# Recognition of Cas2 by an Antibody Fv

The target was the CRISPR-associated endoribonuclease Cas2 from Peptostreptococcaceae.

Target sequence: MFVWVIYDIKLNKTRNRVIKQCKKYGLYRVQKSVFFGDIDLKALGSLKVLIRYIIDFKEDSVYVFPMTKKHLDEARFIGLSFDKSLVTGQTESIFF

Starting Fv, with the heavy chain (HC) and light chain (LC) each numbered sequentially: VH: EVQLQQSGAELVRPGALVKLSCKASGFTITDDFIHWVKQRPEQGLELIGWIDVYDNYLIYDPKFQDKASITADTSSNTAYLQLSSLTSEDTAVYYCARPNNPKSEYWGQGTTLTVSS VL: DIKMTQSPSSMSASLGESVTITCKASRDISDFLSWYQQKPWKSPKTLIYYADELADGVPSRFSGSGSGQDYSLTISSLESDDTATYYCLQSDDILFTFGSGTKLELK

Structure prediction before any mutation:
Amino acid sequence: MFVWVIYDIKLNKTRNRVIKQCKKYGLYRVQKSVFFGDIDLKALGSLKVLIRYIIDFKEDSVYVFPMTKKHLDEARFIGLSFDKSLVTGQTESIFF
Amino acid sequence: EVQLQQSGAELVRPGALVKLSCKASGFTITDDFIHWVKQRPEQGLELIGWIDVYDNYLIYDPKFQDKASITADTSSNTAYLQLSSLTSEDTAVYYCARPNNPKSEYWGQGTTLTVSS
Amino acid sequence: DIKMTQSPSSMSASLGESVTITCKASRDISDFLSWYQQKPWKSPKTLIYYADELADGVPSRFSGSGSGQDYSLTISSLESDDTATYYCLQSDDILFTFGSGTKLELK
């Protein structure tokens, strides 16, 4: 399944720990505070638990949004963006 | 105040089934995750598994996949650990824990299970 | 899964002394290591998280250090209340694994 992980994390150390886990689970950092990738349901469950363990509930927020392949194929990335083919293997995006 | 109140001690025979409870107060278990940890007498701590109550999503340590069943009841704000086909190896203290941020993890008081013939 | 080798398994020390407990992970765990204190008949309590960050309400005579695979807990100026079993825990992998524990007794 495709997932967006979007975060606002106050402390640099906390942010770096979340980033490390997102990368370990195969997500790509597509913007400064945004990860996106293909992940199975079991791995996503694990990632959510690890993020929950890391963040400060009073200061930090993390949003996890599922996306279907149909919605990804319909999505428009405007301006400098990551390449969809890194996730799907279908089409490369050209950065401007 | 966050509290996890576990059910009382159990004395059971081999082959039986037991269901241990962990009632949360000060938070709603639907918003969080519950871990279960086993500690055998004079031995260390072992993760059994955990539940994401909102998504009803479970992860078990492979050693416990055929032994343990973790569930939750949102209406009573209670998580459960069911252990089946009990043997003397299942004699232990069982803890439930609510992970929080690293500064304040909360544990239940533990439930002692004794499997005796 | 990640194996945690903790040593020593037990120790005795006098009031006011300093002791060090070690944990070695089977692979690099990037400072995702916690130290727990468990007193007799009580639930575990977090002392240190992320190798060297002191948990709220824990006295500063507890300190953590290390990186990669090798981590240490140091307890300085031992008090009688420090009689407990101490565990390390890795949280780099979702299947959290504990060290075997170190029983500390004060004379």
């Amino acid at each position: 399944m495709f997932v967006w992980v979007i975060y606002d994390i106050k402390l640099n150390k906390t942010r770096n720990r979340v980033i490390k886990q997102c990368k370990k689970y195969g997500l790509y950092r597509v913007q400064k505070s945004v990860f996106f990738g293909d992940i199975d349901l079991k791995a996503l469950g694990s990632l959510k638990v690890l993020i929950r363990y890391i963040i400060d509930f009073k200061e930090d927020s993390v949003y996890v949004f599922p996306m279907t392949k149909k919605h990804l194929d319909e999505a428009r990335f405007i301006g400098l963006s990551f390449d969809k083919s890194l996730v799907t293997g279908q089409t490369e995006s050209i950065f401007f | 105040e966050v509290q996890l109140q576990q059910s009382g001690a159990e004395l059971v025979r081999p082959g039986a089934l037991v269901k241990l409870s962990c009632k949360a107060s000060g938070f709603t278990i639907t918003d969080d995750f519950i871990h279960w940890v086993k500690q055998r007498p004079e031995q260390g701590l072992e993760l059994i598994g955990w539940i994401d109550v909102y998504d009803n999503y479970l992860i078990y340590d492979p050693k416990f996949q055929d032994k343990a069943s973790i569930t939750a009841d949102t209406s009573s704000n209670t998580a459960y650990l069911q252990l089946s086909s009990l043997t003397s190896e299942d004699t232990a203290v069982y803890y439930c824990a609510r992970p929080n941020n690293p500064k304040s993890e909360y544990w239940g008081q533990g439930t002692t299970l004794t499997v005796s013939s | 899964d990640i194996k945690m080798t903790q040593s020593p398994s037990s120790m005795s020390a006098s009031l006011g002394e300093s002791v060090t407990i070690t944990c070695k992970a089977s692979r690099d765990i990037s400072d995702f290591l916690s130290w727990y204190q468990q007193k007799p008949w009580k639930s575990p309590k977090t002392l240190i998280y992320y190798a060297d960050e002191l948990a709220d309400g824990v006295p500063s005579r507890f300190s953590g250090s290390g990186s990669g695979q090798d981590y240490s807990l140091t307890i300085s100026s031992l008090e009688s209340d420090d009689t407990a079993t101490y565990y390390c825990l890795q949280s780099d992998d979702i299947l959290f694994t504990f060290g075997s524990g170190t029983k500390l007794e004060l004379k």

Nothing was measured experimentally; all structures and binding effects were computational predictions.

## The light-chain loops

Given LC Y50D, the variant in the first round was expected to fall short of the baseline, the starting design, in binding the target. The tyrosine in CDR-L2 had rested against target R17. The aspartate formed a salt bridge and a backbone hydrogen bond with that arginine and also reached target K13. However, LC E53 shifted its own salt bridge from target R17 to K13, and LC S30 lost its packing against target K20. The added acid may have largely redistributed ion pairs while giving up a useful aromatic surface.

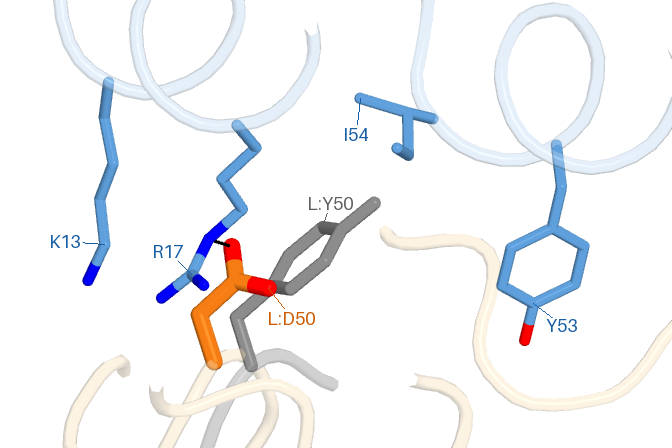
LC Y50D beside target K13, R17, Y53 and I54, with the old side chain in gray, the new one in orange and target residues in blue. These views use one predicted model apiece and draw its polar contacts as dashes; a bond that most other predictions lack is treated as absent in the text.

In comparison to the baseline, the binder carrying LC S34I in round 2 showed essentially no change in predicted affinity. The serine in CDR-L1 had only grazed target Y53, whereas the larger isoleucine packed against it. The added nonpolar contact brought no evident benefit, and the serine stayed.

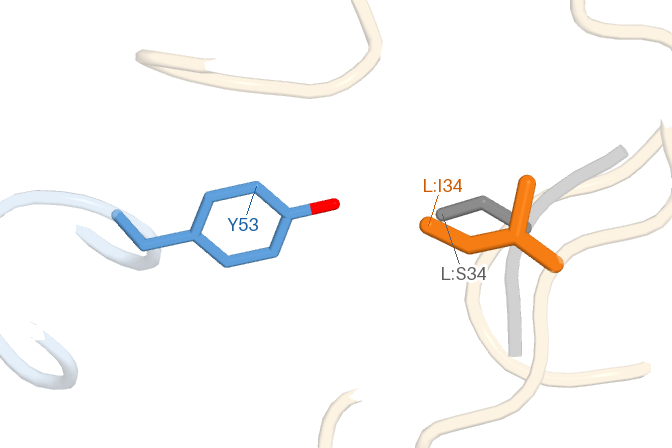
LC S34I beside target Y53.

In round 3, what LC D92Y did to predicted binding was strengthen it greatly. The aspartate in CDR-L3 had formed salt bridges with target K20 and K24. The tyrosine gave these up, kept the backbone hydrogen bonds to target Q21 and K24, and lay against K24. A close approach of like charges between LC R27 and target K24 also disappeared, and the HC gained contacts with target V49, R52 and F57.

Lysine carries its charge on a long hydrocarbon stem, and covering that stem with a ring was plausibly worth more than ion pairs competing with water. This variant became the baseline.

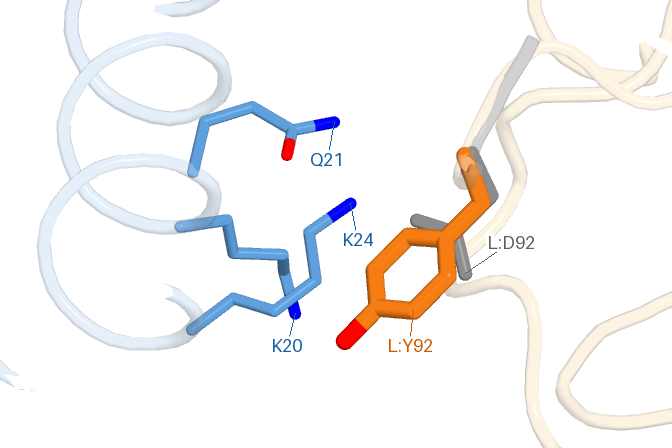
LC D92Y beside target K20, Q21 and K24.

## Side chains along the target helices

Were the binder to take on HC F33S, LC Y50I and LC I94Y, as in round 4, the predicted result would be a large loss of binding. HC F33 had covered target V49 and R52, which serine scarcely reached, and isoleucine at LC 50 similarly fell away from target R17. Tyrosine at LC 94 kept contact with target S46 but lost V49 and L50. Thinner packing was a likely cause, although no single mutation could be blamed, and none was kept.

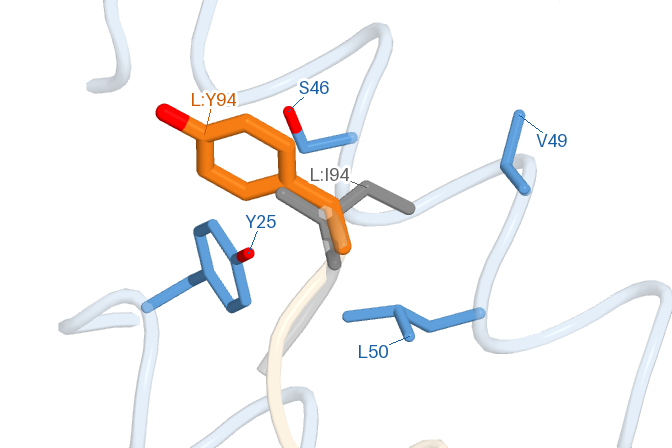
LC I94Y beside target Y25, S46, V49 and L50.

With HC F33Q, HC N100L and LC F32H in place, the modelled binder of round 5 appeared to underperform the baseline by a wide margin. Glutamine at HC 33 only brushed target V49 and R52, while leucine at HC 100 preserved the contact with target F57. LC F32 had spanned target R17, K20, Q21 and I54, but histidine retained only R17. New hydrogen bonds elsewhere apparently could not make up for exchanging both phenylalanines for more polar residues, and the set was dropped.

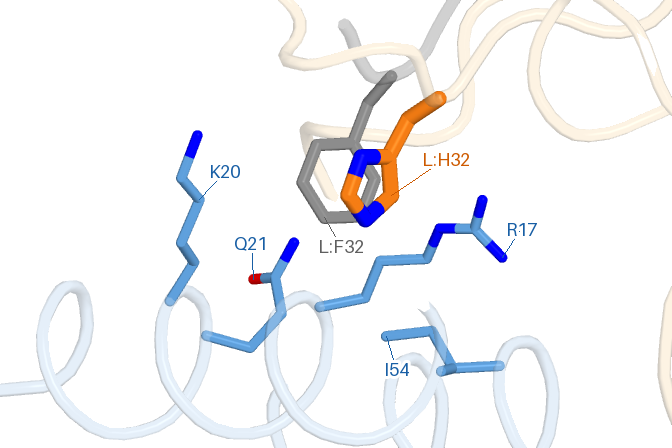
LC F32H beside target R17, K20, Q21 and I54.

Given HC P99A, LC F32L and LC Y92Q, the round 6 variant was expected to bind far less well than the baseline. Alanine lost most of the proline's contact with target Y53. Leucine reached target R17 and I54 but missed K20 and Q21, and glutamine kept only the backbone hydrogen bond to target Q21. A salt bridge appeared between LC D93 and target K24, yet every mutated site had lost packing, which probably mattered more. The baseline stood.

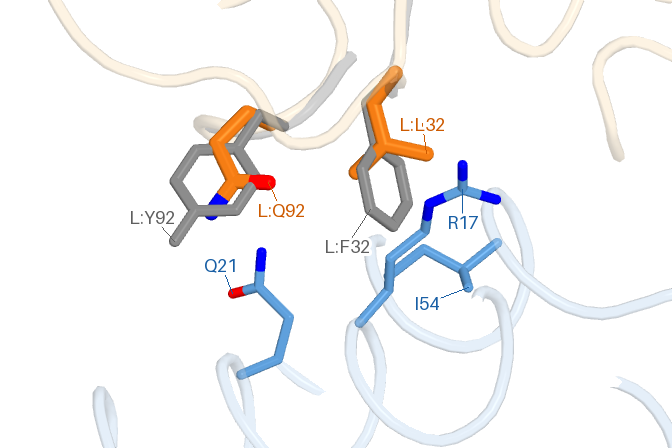
LC F32L and LC Y92Q beside target R17, Q21 and I54, with the old binder laid onto the new pose.

## CDR-L3, CDR-L1 and their surroundings

Compared with the baseline, the binder carrying LC S91A in round 7 showed about the same computed affinity. Alanine sat against target Y53 as serine had, suggesting that the hydroxyl contributed little. The mutation was not carried forward.

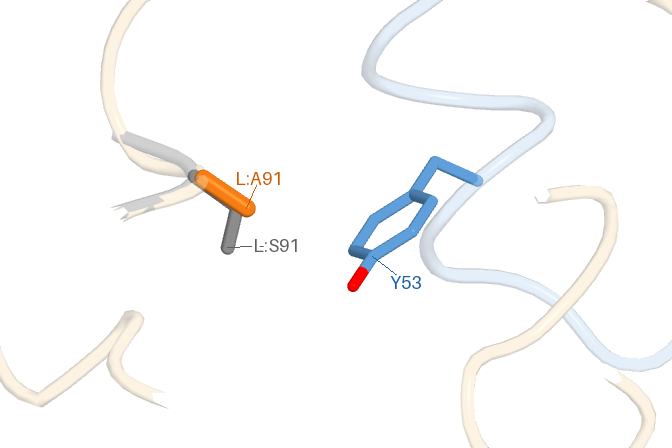
LC S91A beside target Y53.

What LC Y92Q did on its own, in round 8, was weaken predicted binding sharply. Glutamine preserved the backbone hydrogen bonds to target Q21 and K24 but lost the packing against K24. Farther away, HC N100 parted from target F57 and HC P102 from target Y53. Since the backbone bonds survived, the tyrosine's advantage seemed to lie in its side chain, and it was retained.

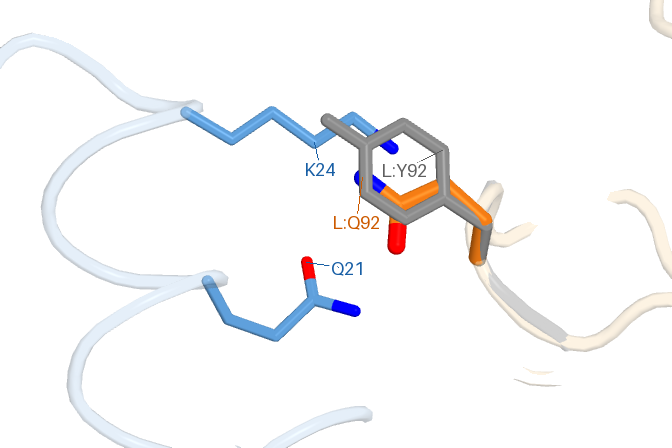
LC Y92Q beside target Q21 and K24.

Were the binder to adopt the round 9 mutations HC D31Y, LC F32R and LC S34T, the computed result would be a severe loss of binding. HC 31 kept its backbone hydrogen bond to target R52, and LC 34 remained at the fringe of target Y53. Arginine at LC 32 hydrogen-bonded to the backbone of target R17, but brought a positive charge close to that residue and abandoned target K20, Q21 and I54. Repulsion and lost packing made it the likeliest cause, though it was not tested alone. All three were discarded.

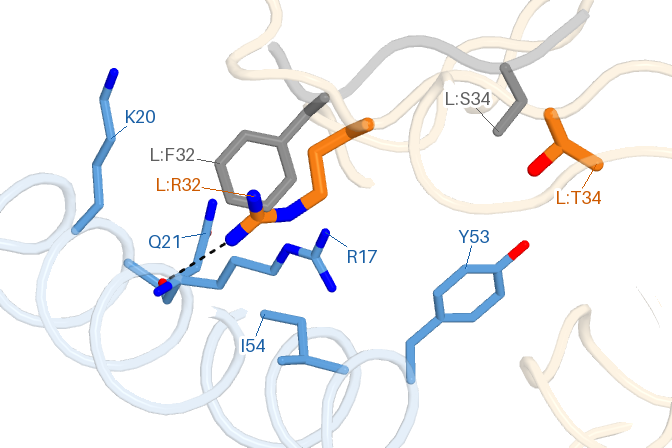
LC F32R and LC S34T beside target R17, K20, Q21, Y53 and I54.

With LC F32W in place in round 10, the binder was predicted to bind far more weakly than the baseline. Tryptophan still met target R17, Q21 and I54 but no longer K20, which gained a hydrogen bond from LC S30. Across the interface, HC D31 lost its bond to target R52, and HC Y57 lost its contacts with target S46 and V49. The larger ring may have shifted how the whole Fv sat. Aromatic character alone was evidently insufficient, and phenylalanine stayed.

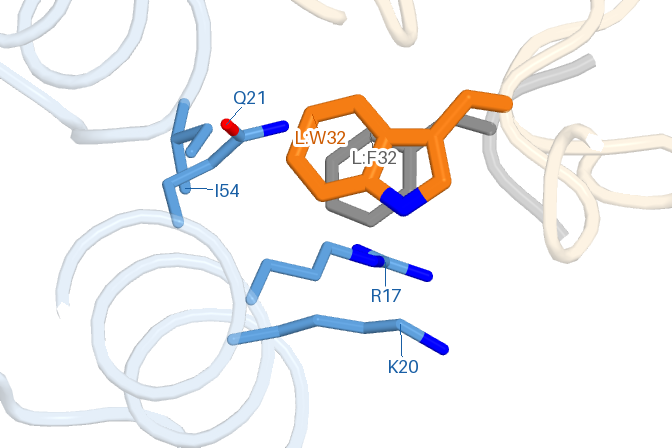
LC F32W beside target R17, K20, Q21 and I54.

## Charged positions and their neighbours

Given HC N100W, LC S34M and LC E53R, the variant of round 11 was expected to fall far short of the baseline in binding. Beforehand, HC N100 had touched target F57, LC S34 had skimmed target Y53, and LC E53 had formed salt bridges with target K13 and R17. The mutant complex could not be modelled reliably, so its contacts were unknown. Charge reversal beside those basic residues was a reasonable suspect, as was the added bulk elsewhere. Nothing was kept.

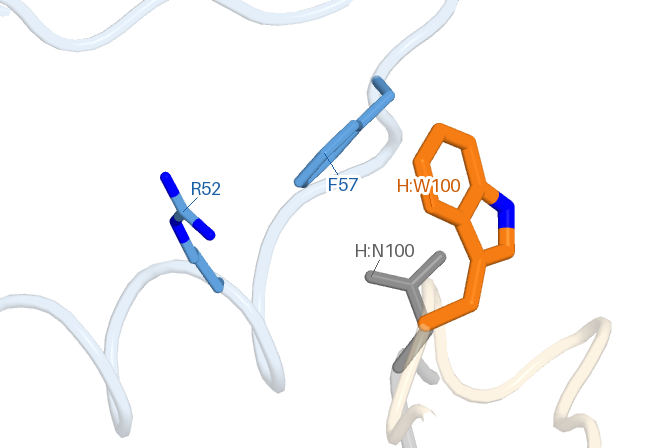
HC N100W beside target R52 and F57.

In comparison to the baseline, the binder carrying HC D32S, LC S91T and LC I94V in round 12 showed a gain in predicted affinity. HC 32 remained marginal to target R52, threonine maintained the contact with target Y53, and valine held target S46 and L50 while releasing V49. Meanwhile, HC F33 gained packing against target Y53 and HC D52 against target V49, though HC D31 lost its backbone bond to target R52.

Modest changes in shape may have let the HC settle more favorably on the helix, but the credit could not be divided. All three mutations entered the new baseline.

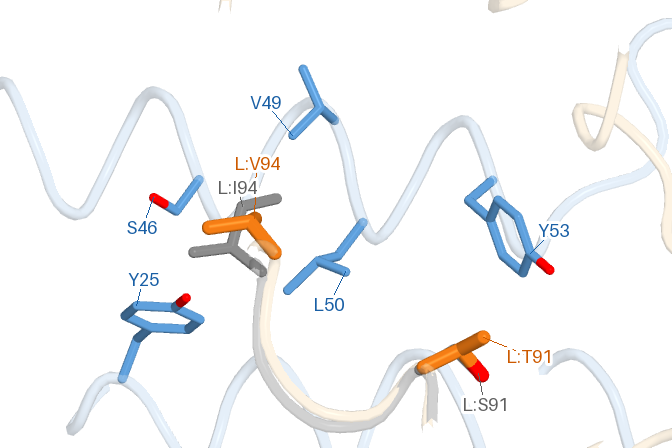
LC I94V and LC S91T beside target Y25, S46, V49, L50 and Y53.

In round 13, what the reversion LC Y92D did to modelled binding was weaken it. Aspartate hydrogen-bonded to target Q21 and restored a salt bridge with target K24, but lost the tyrosine's packing and backbone bond to that lysine. The like-charge approach of LC R27 to target K24 also returned. This supported the reading that a ring suited the site better than a complementary charge, and tyrosine remained.

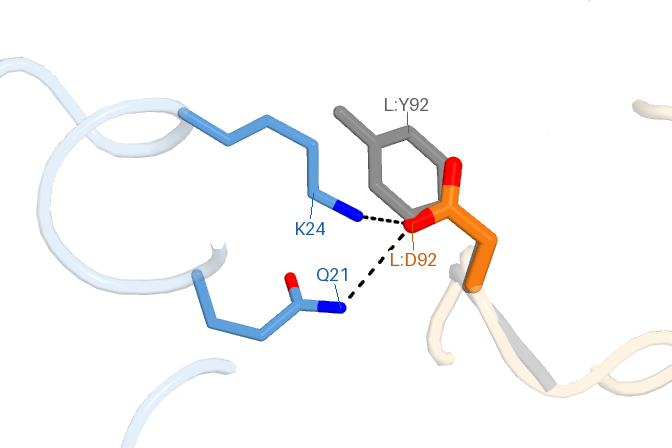
LC Y92D beside target Q21 and K24.

## The heavy-chain loops

Were the binder to take on HC D31N, HC P99S and HC E105I, as in round 14, the expected result would be no appreciable change in binding. HC 31 stayed at the edge of target R52 and F57, and HC 105 made no lasting target contact in either form. Serine at HC 99 replaced the proline's packing against target Y53 with a hydrogen bond, possibly an even trade. The baseline was unchanged.

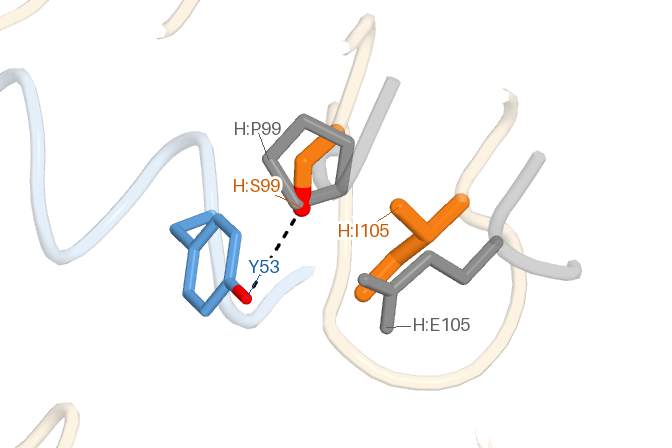
HC P99S and HC E105I, shown with target Y53.

With HC S104D in place in round 15, the binder appeared to match the baseline in predicted affinity. Neither residue at this CDR-H3 position engaged the target consistently, so the new charge had no steady partner there. Contacts around target V49 and R52 rearranged without evident net effect, and the mutation was set aside.

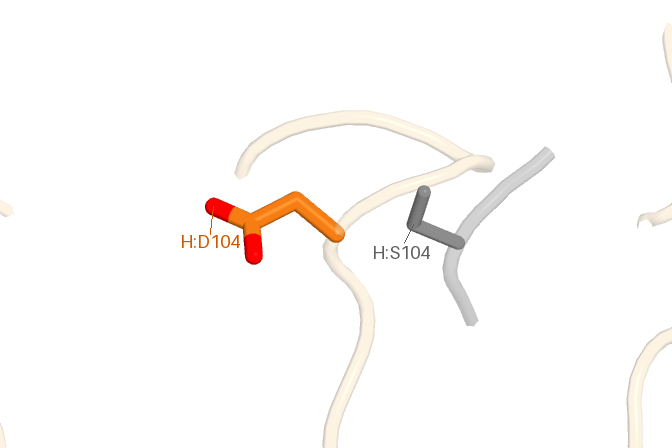
HC S104D, with no target residue close enough to be drawn.

What HC D31N did alone, in round 16, was leave computed binding about as it was. Asparagine, like aspartate, made only glancing contact with target R52 and F57, while HC F33 lost its packing against target V49. The charge at HC 31 seemed to matter little, and aspartate was kept.

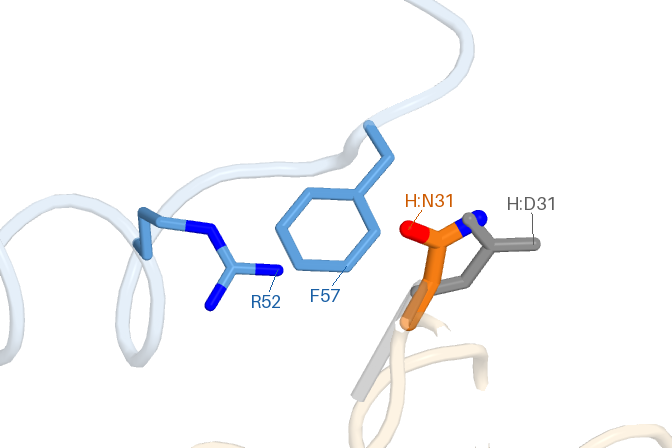
HC D31N beside target R52 and F57.

## The interface as a whole

The best design was the baseline from round 12, which carried HC D32S, LC S91T, LC D92Y and LC I94V. It was predicted to bind far better than the starting Fv, through a confidently modelled interface.

Final design: VH: EVQLQQSGAELVRPGALVKLSCKASGFTITDSFIHWVKQRPEQGLELIGWIDVYDNYLIYDPKFQDKASITADTSSNTAYLQLSSLTSEDTAVYYCARPNNPKSEYWGQGTTLTVSS VL: DIKMTQSPSSMSASLGESVTITCKASRDISDFLSWYQQKPWKSPKTLIYYADELADGVPSRFSGSGSGQDYSLTISSLESDDTATYYCLQTYDVLFTFGSGTKLELK

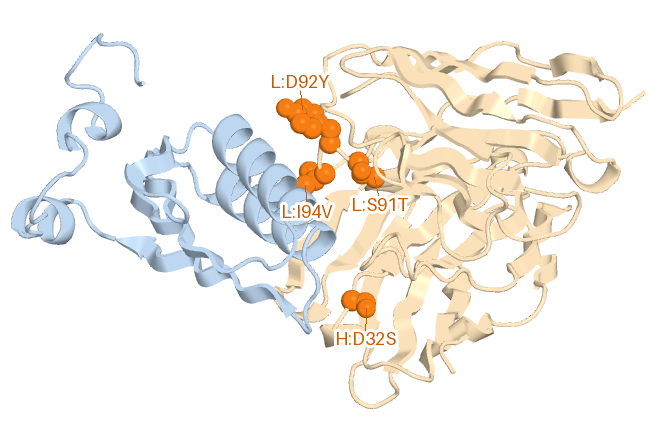
The whole final complex, with the target in pale blue, the binder in pale orange and side chains that differ from the start as orange spheres.

Although this helical surface was rich in lysine and arginine, the predictions favored well-fitted aromatic rings over added acids. The clearest case was tyrosine at LC 92, lying against target K24. Phenylalanine was preferred at LC 32, across target R17, K20, Q21 and I54, and tyrosine at LC 50, against target R17. HC F33 over target V49, R52 and Y53 fitted the same pattern, though it was replaced only alongside other mutations.

Around the rings, the favored design placed compact, branched side chains, with LC T91 on target Y53 and LC V94 on target S46 and L50. It also paired LC E53 with target K13 and R17, and HC D52 with target R52. The individual worth of these residues was not isolated. Single mutations at LC 34, LC 91, HC 31 and HC 104 made little predicted difference.

The predictions argued against aspartate or glutamine at LC 92, aspartate at LC 50 and the bulkier tryptophan at LC 32. Less directly, from combined mutations, they disfavored replacing HC F33 or LC F32 with smaller or more polar residues, and placing arginine opposite target K13 and R17.